# Fitting an antibody to D-alanyl carrier protein

D-alanyl carrier protein, here from Listeriaceae, carries the D-alanine that Gram-positive bacteria attach to their teichoic acids. The site addressed by this antibody Fv was a glutamate-rich surface of helices and a connecting loop. Every structure and binding outcome here was computed, with no affinity measurement behind it.

Target: MAFREDVLEILEEITESEEVVENTSVHLFDEGLLDSMATVQLLIEVESRLGITVPVSEFDRDEWATPDQIIAKLEELK

Starting Fv: VH: QITLKESGPTLVKPTQTLTLTCTFSGFSSSSSFGKISWIRQPPGKALEWLALIWSSGKNNNNPSLKSRLTVTKDTSKNQVVLTMTNMDPVDTATYYCARSFPGGRFAYWGQGTLVTVSS VL: DIQMTQSPSSLSTSVGDRVTITCRASQGISKFLAWYQQKPGKAPKLLIYEISKLESGVASRFSGSGSGTDFTFTISSLQPEDVATYFCQQYRNLQSTFGQGTKLEIK

Folding the sequences together gives this model.
């Protein structure tokens, strides 16, 4: 799906890792692929590229922990 | 149908700067191409990855060439531009632009353009 | 960087023969190994990715196997149109590296 691929491309760029594309169940914070600074950059890119605004206060490390979870959350908001 | 095509000079003199343009099409948005890489192949030798540019404009460059390479974008023209400074005869190669998505494999290639560096 | 060593450098064989080409990485690359076909004057064509997955539209006589650092590309029954140079790519990191290639000819 074009939306899913768009989100994965953003995650690939932010994390500089192909693992987020190959293993969409990887725990991003636990594996060190995402941190607080990268999260802010992710939300900026999501707004810029996808037109979806996510306040930082709505980002939850436990519910937005994997690429699949992030895709699902953004699907709800678009 | 994702397509890529390289254009630019075919002959460059030593010390000159090479500028090559990659024109792309077939993406859902010209501002969301993901990443585009520049790869070269000297005659009869292995391919060498040079650099990439992300949709954001960020570059990642081959460490052995890092200071010589800049990649820029003009998404209004569907273009990515490689600039490589201080060309030398050893830089004679066919230059390709390519897209690696998903997973880092290069499924989409331009036709390539041969650049000869000689006096 | 990760070095890819490929063998043999050239191979001449007959239509219908099984062809085997090997590629070795200087360190573990997990599943991030691809194989390409390149004909003279043309861009490389992706055949296989993730060691053994066949790219869409690629003939089933092409296959790949291996793990860790040692990888094998096979053509089960060589066809005239398979005359080309074949090479591997590791893509474990953003800086991909490629094998030197194996030139395949029909004798």

Numbering is sequential along each chain. Antibody residues are labelled VH or VL, and unlabelled residues belong to the target. Each mutant was built on the best design so far, the incumbent, and compared with it.

## The VH loops and neighbouring VL contacts

The first mutant combined VH p.Trp54Arg/p.Gly103Asn/p.Gly104Lys with VL p.Phe32Asn. The tryptophan had rested against Glu12 and Glu13 and the phenylalanine against Glu22, while both glycines grazed Glu18. With these substitutions, predicted binding came out far weaker. No reliable pose emerged to show which was responsible.

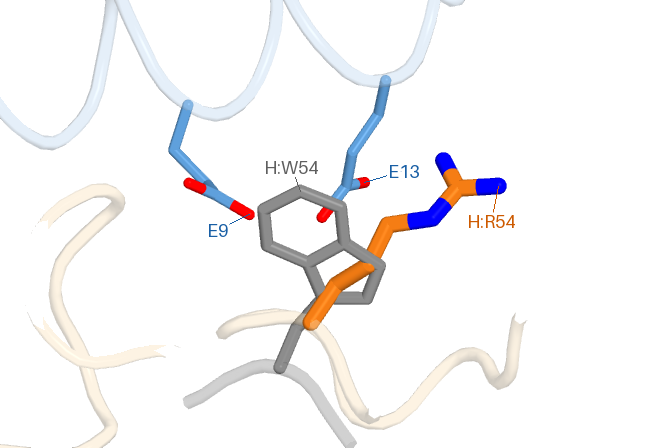
VH p.Trp54Arg near Glu9 and Glu13, with the old side chain gray, the new one orange and target residues blue. The close-ups each come from a single predicted structure, whose polar contacts are dashed; the text goes by what most predictions agree on, which may be fewer bonds.

VL p.Tyr91Arg replaced a CDR-L3 tyrosine that only brushed Glu18. In terms of predicted binding, it made the Fv superior, and this became the incumbent. The arginine formed a salt bridge with Glu18, probably the source of the gain. VH Ser32 also gained a hydrogen bond to Glu13 and VL Phe32 met Val21, although VH Lys58 lost its bridge to Glu16.

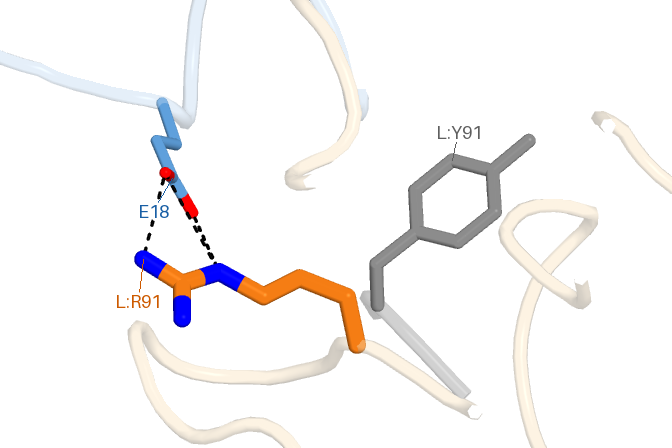
VL p.Tyr91Arg beside Glu18.

Next came VH p.Arg99Lys/p.Phe101Gln/p.Gly103Thr with VL p.Arg91Lys. The VH arginine and phenylalanine had engaged Glu9, the glycine had skimmed Glu12 and Val21, and the VL arginine had bridged to Glu18. My read on the prediction: probably a loss in affinity. Both lysines kept those salt bridges, the VH one adding Glu13, and the threonine leaned on Val21. The glutamine found no steady partner, so losing the ring may have outweighed the additions.

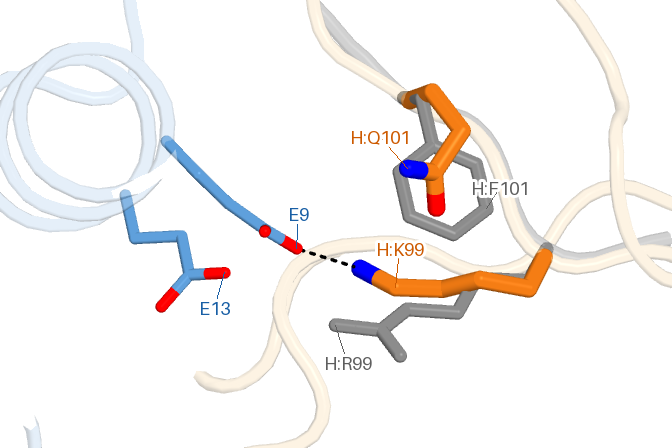
VH p.Arg99Lys/p.Phe101Gln with Glu9 and Glu13.

VH p.Lys35Asp/p.Lys58Tyr/p.Ser100Arg/p.Phe101Trp spanned all three heavy-chain loops. VH Lys35 had bridged to Glu12 and Glu18, VH Lys58 had lain against Glu16, and the other two had touched Glu9, the serine only faintly. What this set did, basically, was sharply reduce predicted binding. There was no trustworthy pose, but an aspartate facing two glutamates plausibly caused repulsion.

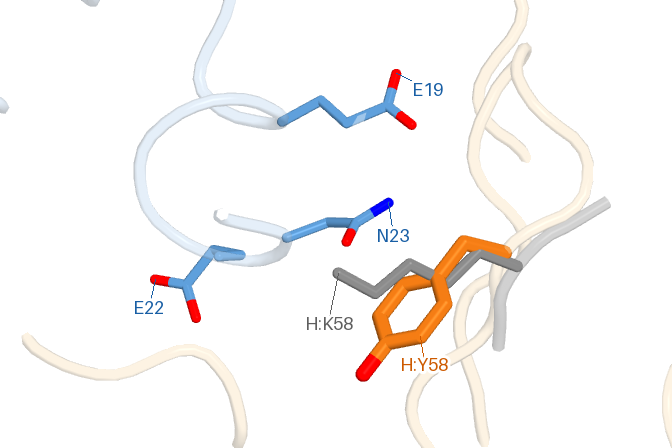
VH p.Lys58Tyr with Glu19, Glu22 and Asn23.

## Around CDR-H1 and CDR-H2

VH p.Ser30Gln lengthened a residue that just reached Glu45 and Ser48. So, mutant versus incumbent: they were predicted to bind about the same, and the serine stayed. The glutamine made no lasting contact, suggesting that this edge contributed little.

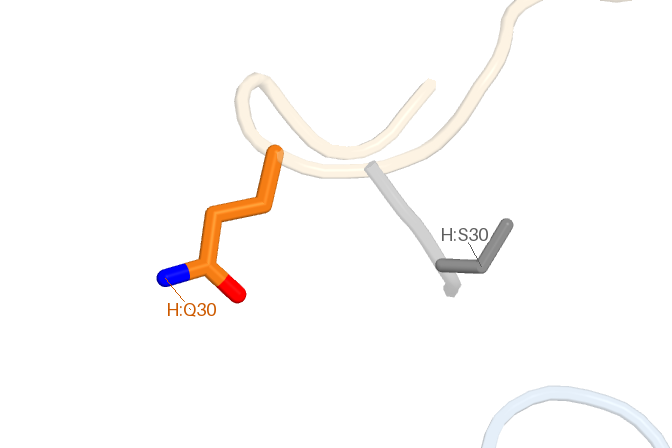
VH p.Ser30Gln, with no target residue close enough to draw.

VH p.Ser56His replaced a serine hydrogen-bonded to Glu16. As for modelled binding, the Fv ended up worse. The histidine settled against Glu13 and the pose shifted. VH Lys58 regained its Glu16 bridge, but VH Lys35 lost its bridge to Glu18 and VH Trp54 left Glu16. A small hydroxyl side chain apparently suited this spot better than a ring.

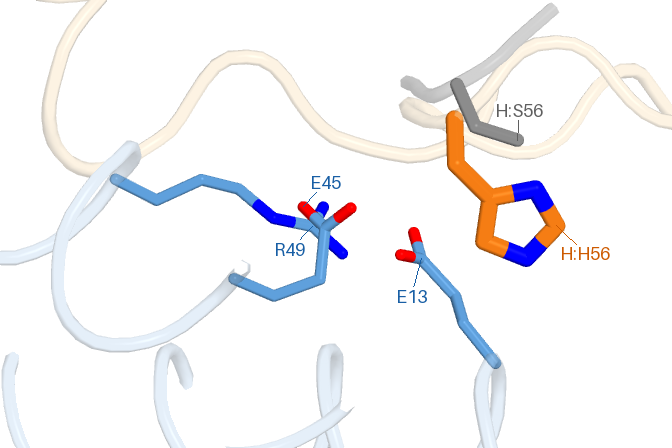
VH p.Ser56His with Glu13, Glu45 and Arg49.

VH p.Leu52Tyr/p.Gly103Asp and VL p.Lys31Gly/p.Asn93Asp changed residues with only glancing contacts, spread across Glu12, Glu18, Val21 and Glu22. With this combination, computed binding came out far weaker. No dependable pose was found. Adding two acids and removing a lysine probably worked against so acidic a surface.

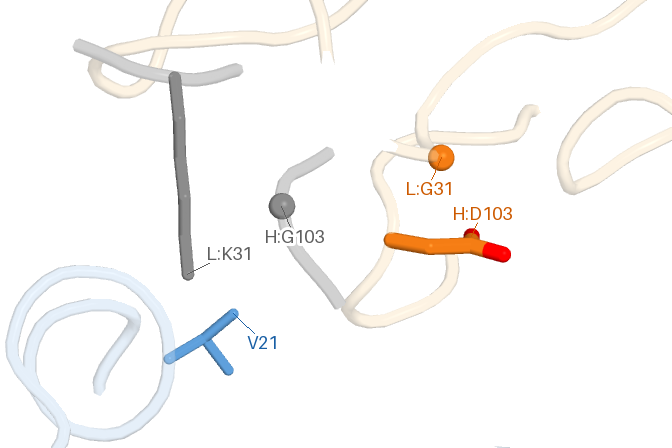
VH p.Gly103Asp and VL p.Lys31Gly near Val21.

In VH p.Ser30Lys/p.Trp54Pro/p.Arg99Lys/p.Phe101Ile, the serine had been peripheral, the tryptophan had covered Glu12 and Glu16 through Glu18, and the arginine and phenylalanine had held Glu9. In terms of expected binding, the set made the Fv far inferior. The complex could not be placed with confidence. Proline may have removed a broad contact and distorted CDR-H2, though its effect was not isolated.

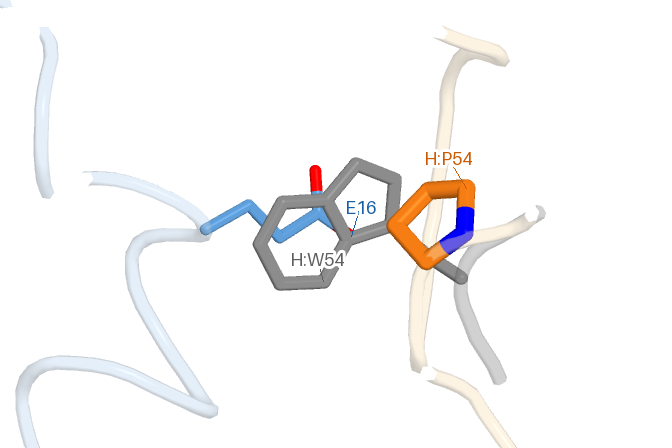
VH p.Trp54Pro near Glu16.

VH p.Trp54Arg then appeared alone, replacing the same ring over Glu12 and the target's loop. My read on this prediction: probably a large loss in affinity. It yielded no credible pose. Positive charge might seem ideal among glutamates, but a flexible arginine apparently could not stand in for a flat aromatic surface.

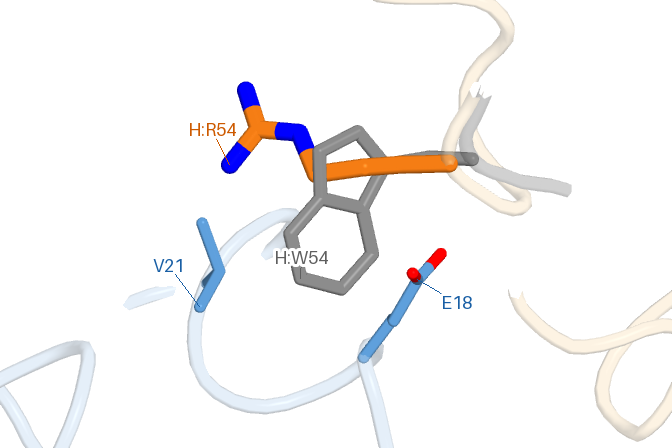
VH p.Trp54Arg with Glu18 and Val21.

## The CDR3 loops

VL p.Leu94Arg replaced a leucine nestled against Glu18. What it did was boost predicted binding, making this the incumbent. The arginine itself only grazed Glu18 and Glu22. Elsewhere, VL Tyr49 and VL Lys53 gained packing and a salt bridge, respectively, with Glu5, and VH Lys58 bonded to the Glu16 backbone, while VH Ser32 lost its bond to Glu13. The benefit may have come from longer-range attraction and these indirect adjustments.

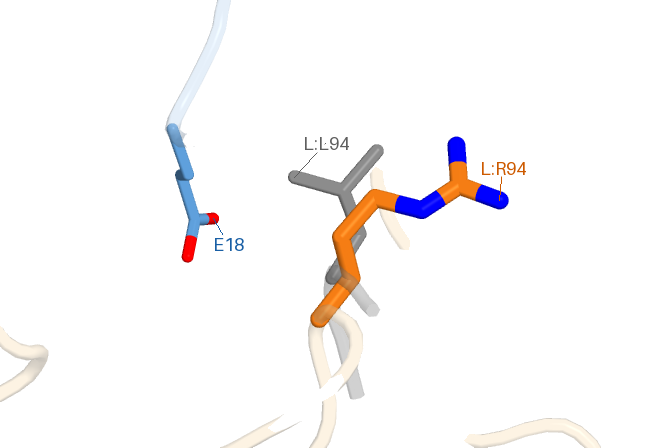
VL p.Leu94Arg beside Glu18.

VH p.Pro102Arg changed a proline that sat against Glu9 and Val21. Set against the incumbent, the mutant was predicted to bind about equally, and it was not kept. The arginine contacted Leu8 and Val21, bridged to Glu5 and made a backbone hydrogen bond with Glu9. However, VH Arg99 lost its Glu9 bridge and VL Tyr49 left Glu5, so gains and losses probably cancelled.

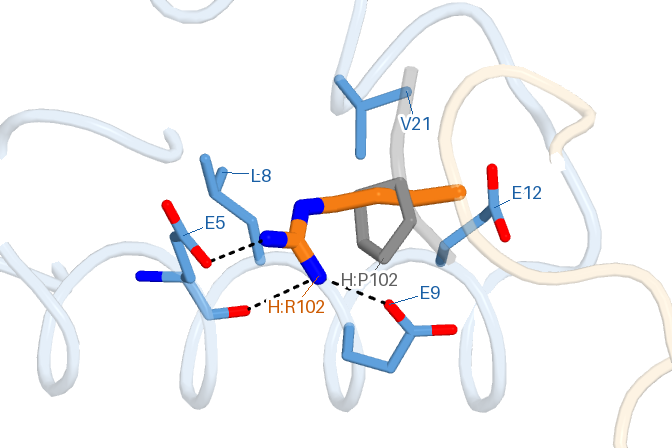
VH p.Pro102Arg among Glu5, Leu8, Glu9, Glu12 and Val21.

## The CDR1 loops and their neighbours

VH p.Phe33Ser removed a ring with no steady target contact. As for this substitution, the Fv ended up binding worse in the model. The serine had no partner either, yet VH Phe101 lost its packing with Glu9, and VL Tyr49 and VL Lys53 released Glu5. Direct contacts at the substituted position did not explain the result.

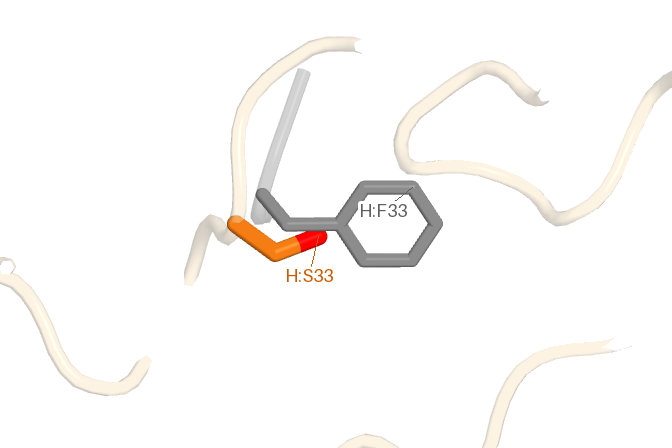
VH p.Phe33Ser, with no target residue within drawing distance.

VH p.Lys35Phe exchanged a lysine that was salt-bridged to Glu12. With phenylalanine there, predicted binding came out weaker. The ring pressed against Glu9 and Glu12, and the pose shifted, moving VH Trp54 off the target's loop and toward Glu13. A bulky nonpolar group was presumably a poor trade for a charge pair.

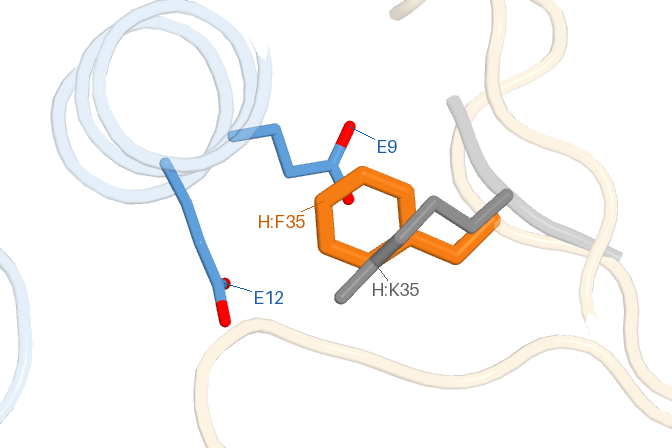
VH p.Lys35Phe with Glu9 and Glu12.

VH p.Ser32Ala/p.Phe101Val came with VL p.Phe32Ile/p.Asn93Asp. The VH ring had lain on Glu9 and the VL ring on Val21 and Glu22, while the serine and asparagine made only faint contacts. For target binding, the prediction made this Fv inferior to the incumbent. The valine merely brushed Glu12, the isoleucine kept only Glu22, and the alanine and aspartate held nothing steadily. Reduced packing, added negative charge and the loss of the VL Lys53 bridge to Glu5 could all have contributed.

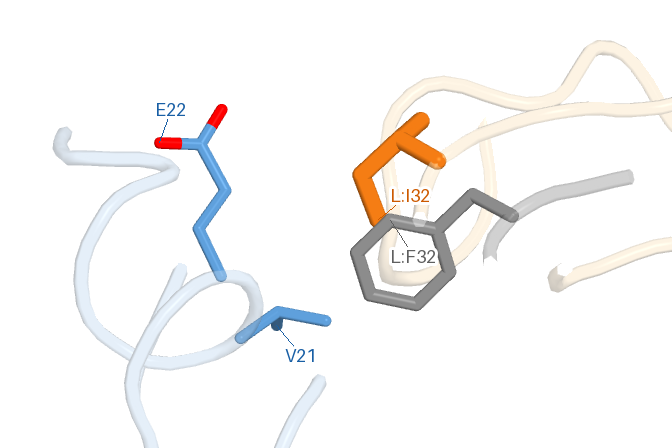
VL p.Phe32Ile with Val21 and Glu22.

VH p.Phe33Ser/p.Lys35Ala/p.Ile36Val/p.Trp54Tyr altered two residues without steady contacts, the lysine bridged to Glu12, and the tryptophan covering Glu12 and the loop. My read on the computed result: probably a gain in affinity, and all four substitutions entered the incumbent.

In a shifted pose, VH Tyr54 lay against Glu12 and Glu13 and hydrogen-bonded to Glu12, while VH Ala35 made a backbone hydrogen bond with Glu9. VH Ser56 switched from Glu16 to Glu13, VH Lys58 bridged to Glu16, and VH Phe101 lost its Glu9 packing. Tyrosine offers both a ring and a hydrogen-bond donor, and the small alanine may have allowed a fit that phenylalanine had not. No single substitution could be credited, and VH p.Phe33Ser had been unfavorable alone.

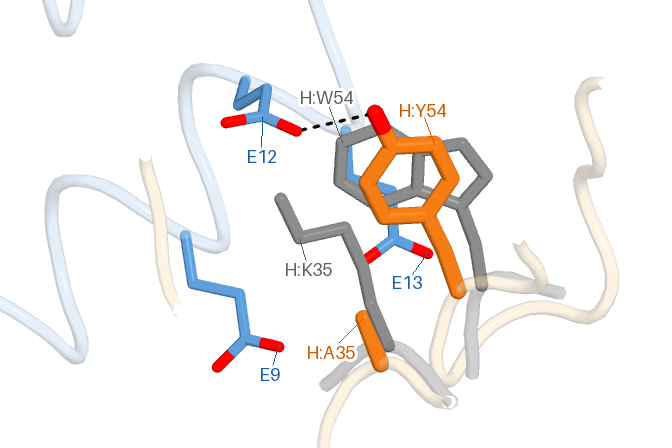
VH p.Lys35Ala/p.Trp54Tyr with Glu9, Glu12 and Glu13.

VL p.Ser30Asn enlarged a residue at the fringe of Glu22. What it did, basically, was leave predicted binding as it was, so the serine remained. The asparagine rested against Glu22 and VL Lys31 bonded to the Val21 backbone, but these contacts seemingly added little.

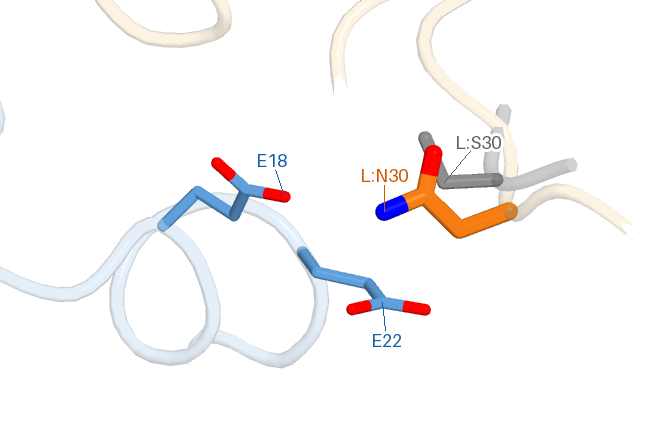
VL p.Ser30Asn with Glu18 and Glu22.

## The whole interface

The best design carried VH p.Phe33Ser/p.Lys35Ala/p.Ile36Val/p.Trp54Tyr and VL p.Tyr91Arg/p.Leu94Arg. It was predicted to bind far better than the starting Fv, with moderate confidence in the modelled interface.

Final Fv: VH: QITLKESGPTLVKPTQTLTLTCTFSGFSSSSSSGAVSWIRQPPGKALEWLALIYSSGKNNNNPSLKSRLTVTKDTSKNQVVLTMTNMDPVDTATYYCARSFPGGRFAYWGQGTLVTVSS VL: DIQMTQSPSSLSTSVGDRVTITCRASQGISKFLAWYQQKPGKAPKLLIYEISKLESGVASRFSGSGSGTDFTFTISSLQPEDVATYFCQQRRNRQSTFGQGTKLEIK

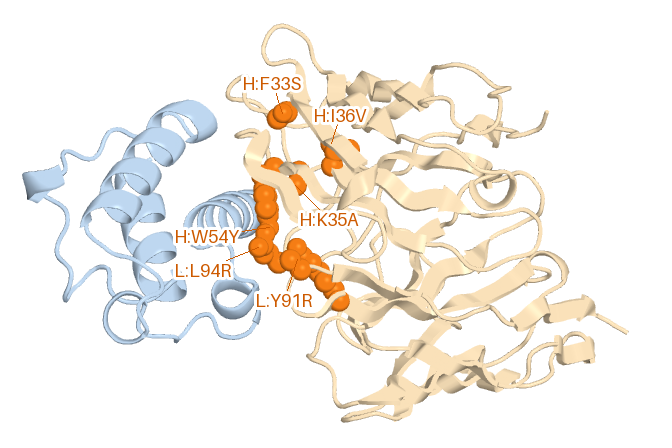
The final complex, with the target pale blue, the Fv pale orange and side chains that differ from the start as orange spheres.

The predictions favored arginine at VL 91 and VL 94, each supported by a single substitution. In the final pose, VL Arg91 bridged to Glu12, and VL Arg94 lay along Glu16 and Ser17 with a backbone hydrogen bond to Glu18. VH Lys58, VH Arg99 and VH Arg105 supplied further positive partners for Glu16, Glu9 and Glu5, respectively.

Shape mattered alongside charge. The models favored an aromatic ring at VH 54 over Glu12 and Glu13, a small hydrogen-bonding residue at VH 56, and packing around Val21, supplied by VH Pro102 and VL Phe32. Alanine at VH 35 was supported only as part of the set that included VH Tyr54.

The predictions argued against arginine at VH 54, rings at VH 35 or VH 56, and serine at VH 33 on its own. Every mutant that added an aspartate or replaced VH Phe101 also fared worse, though neither change was tested alone. Overall, they favored a binder that placed positive side chains opposite the target's glutamates while keeping the aromatic surfaces that rested against them.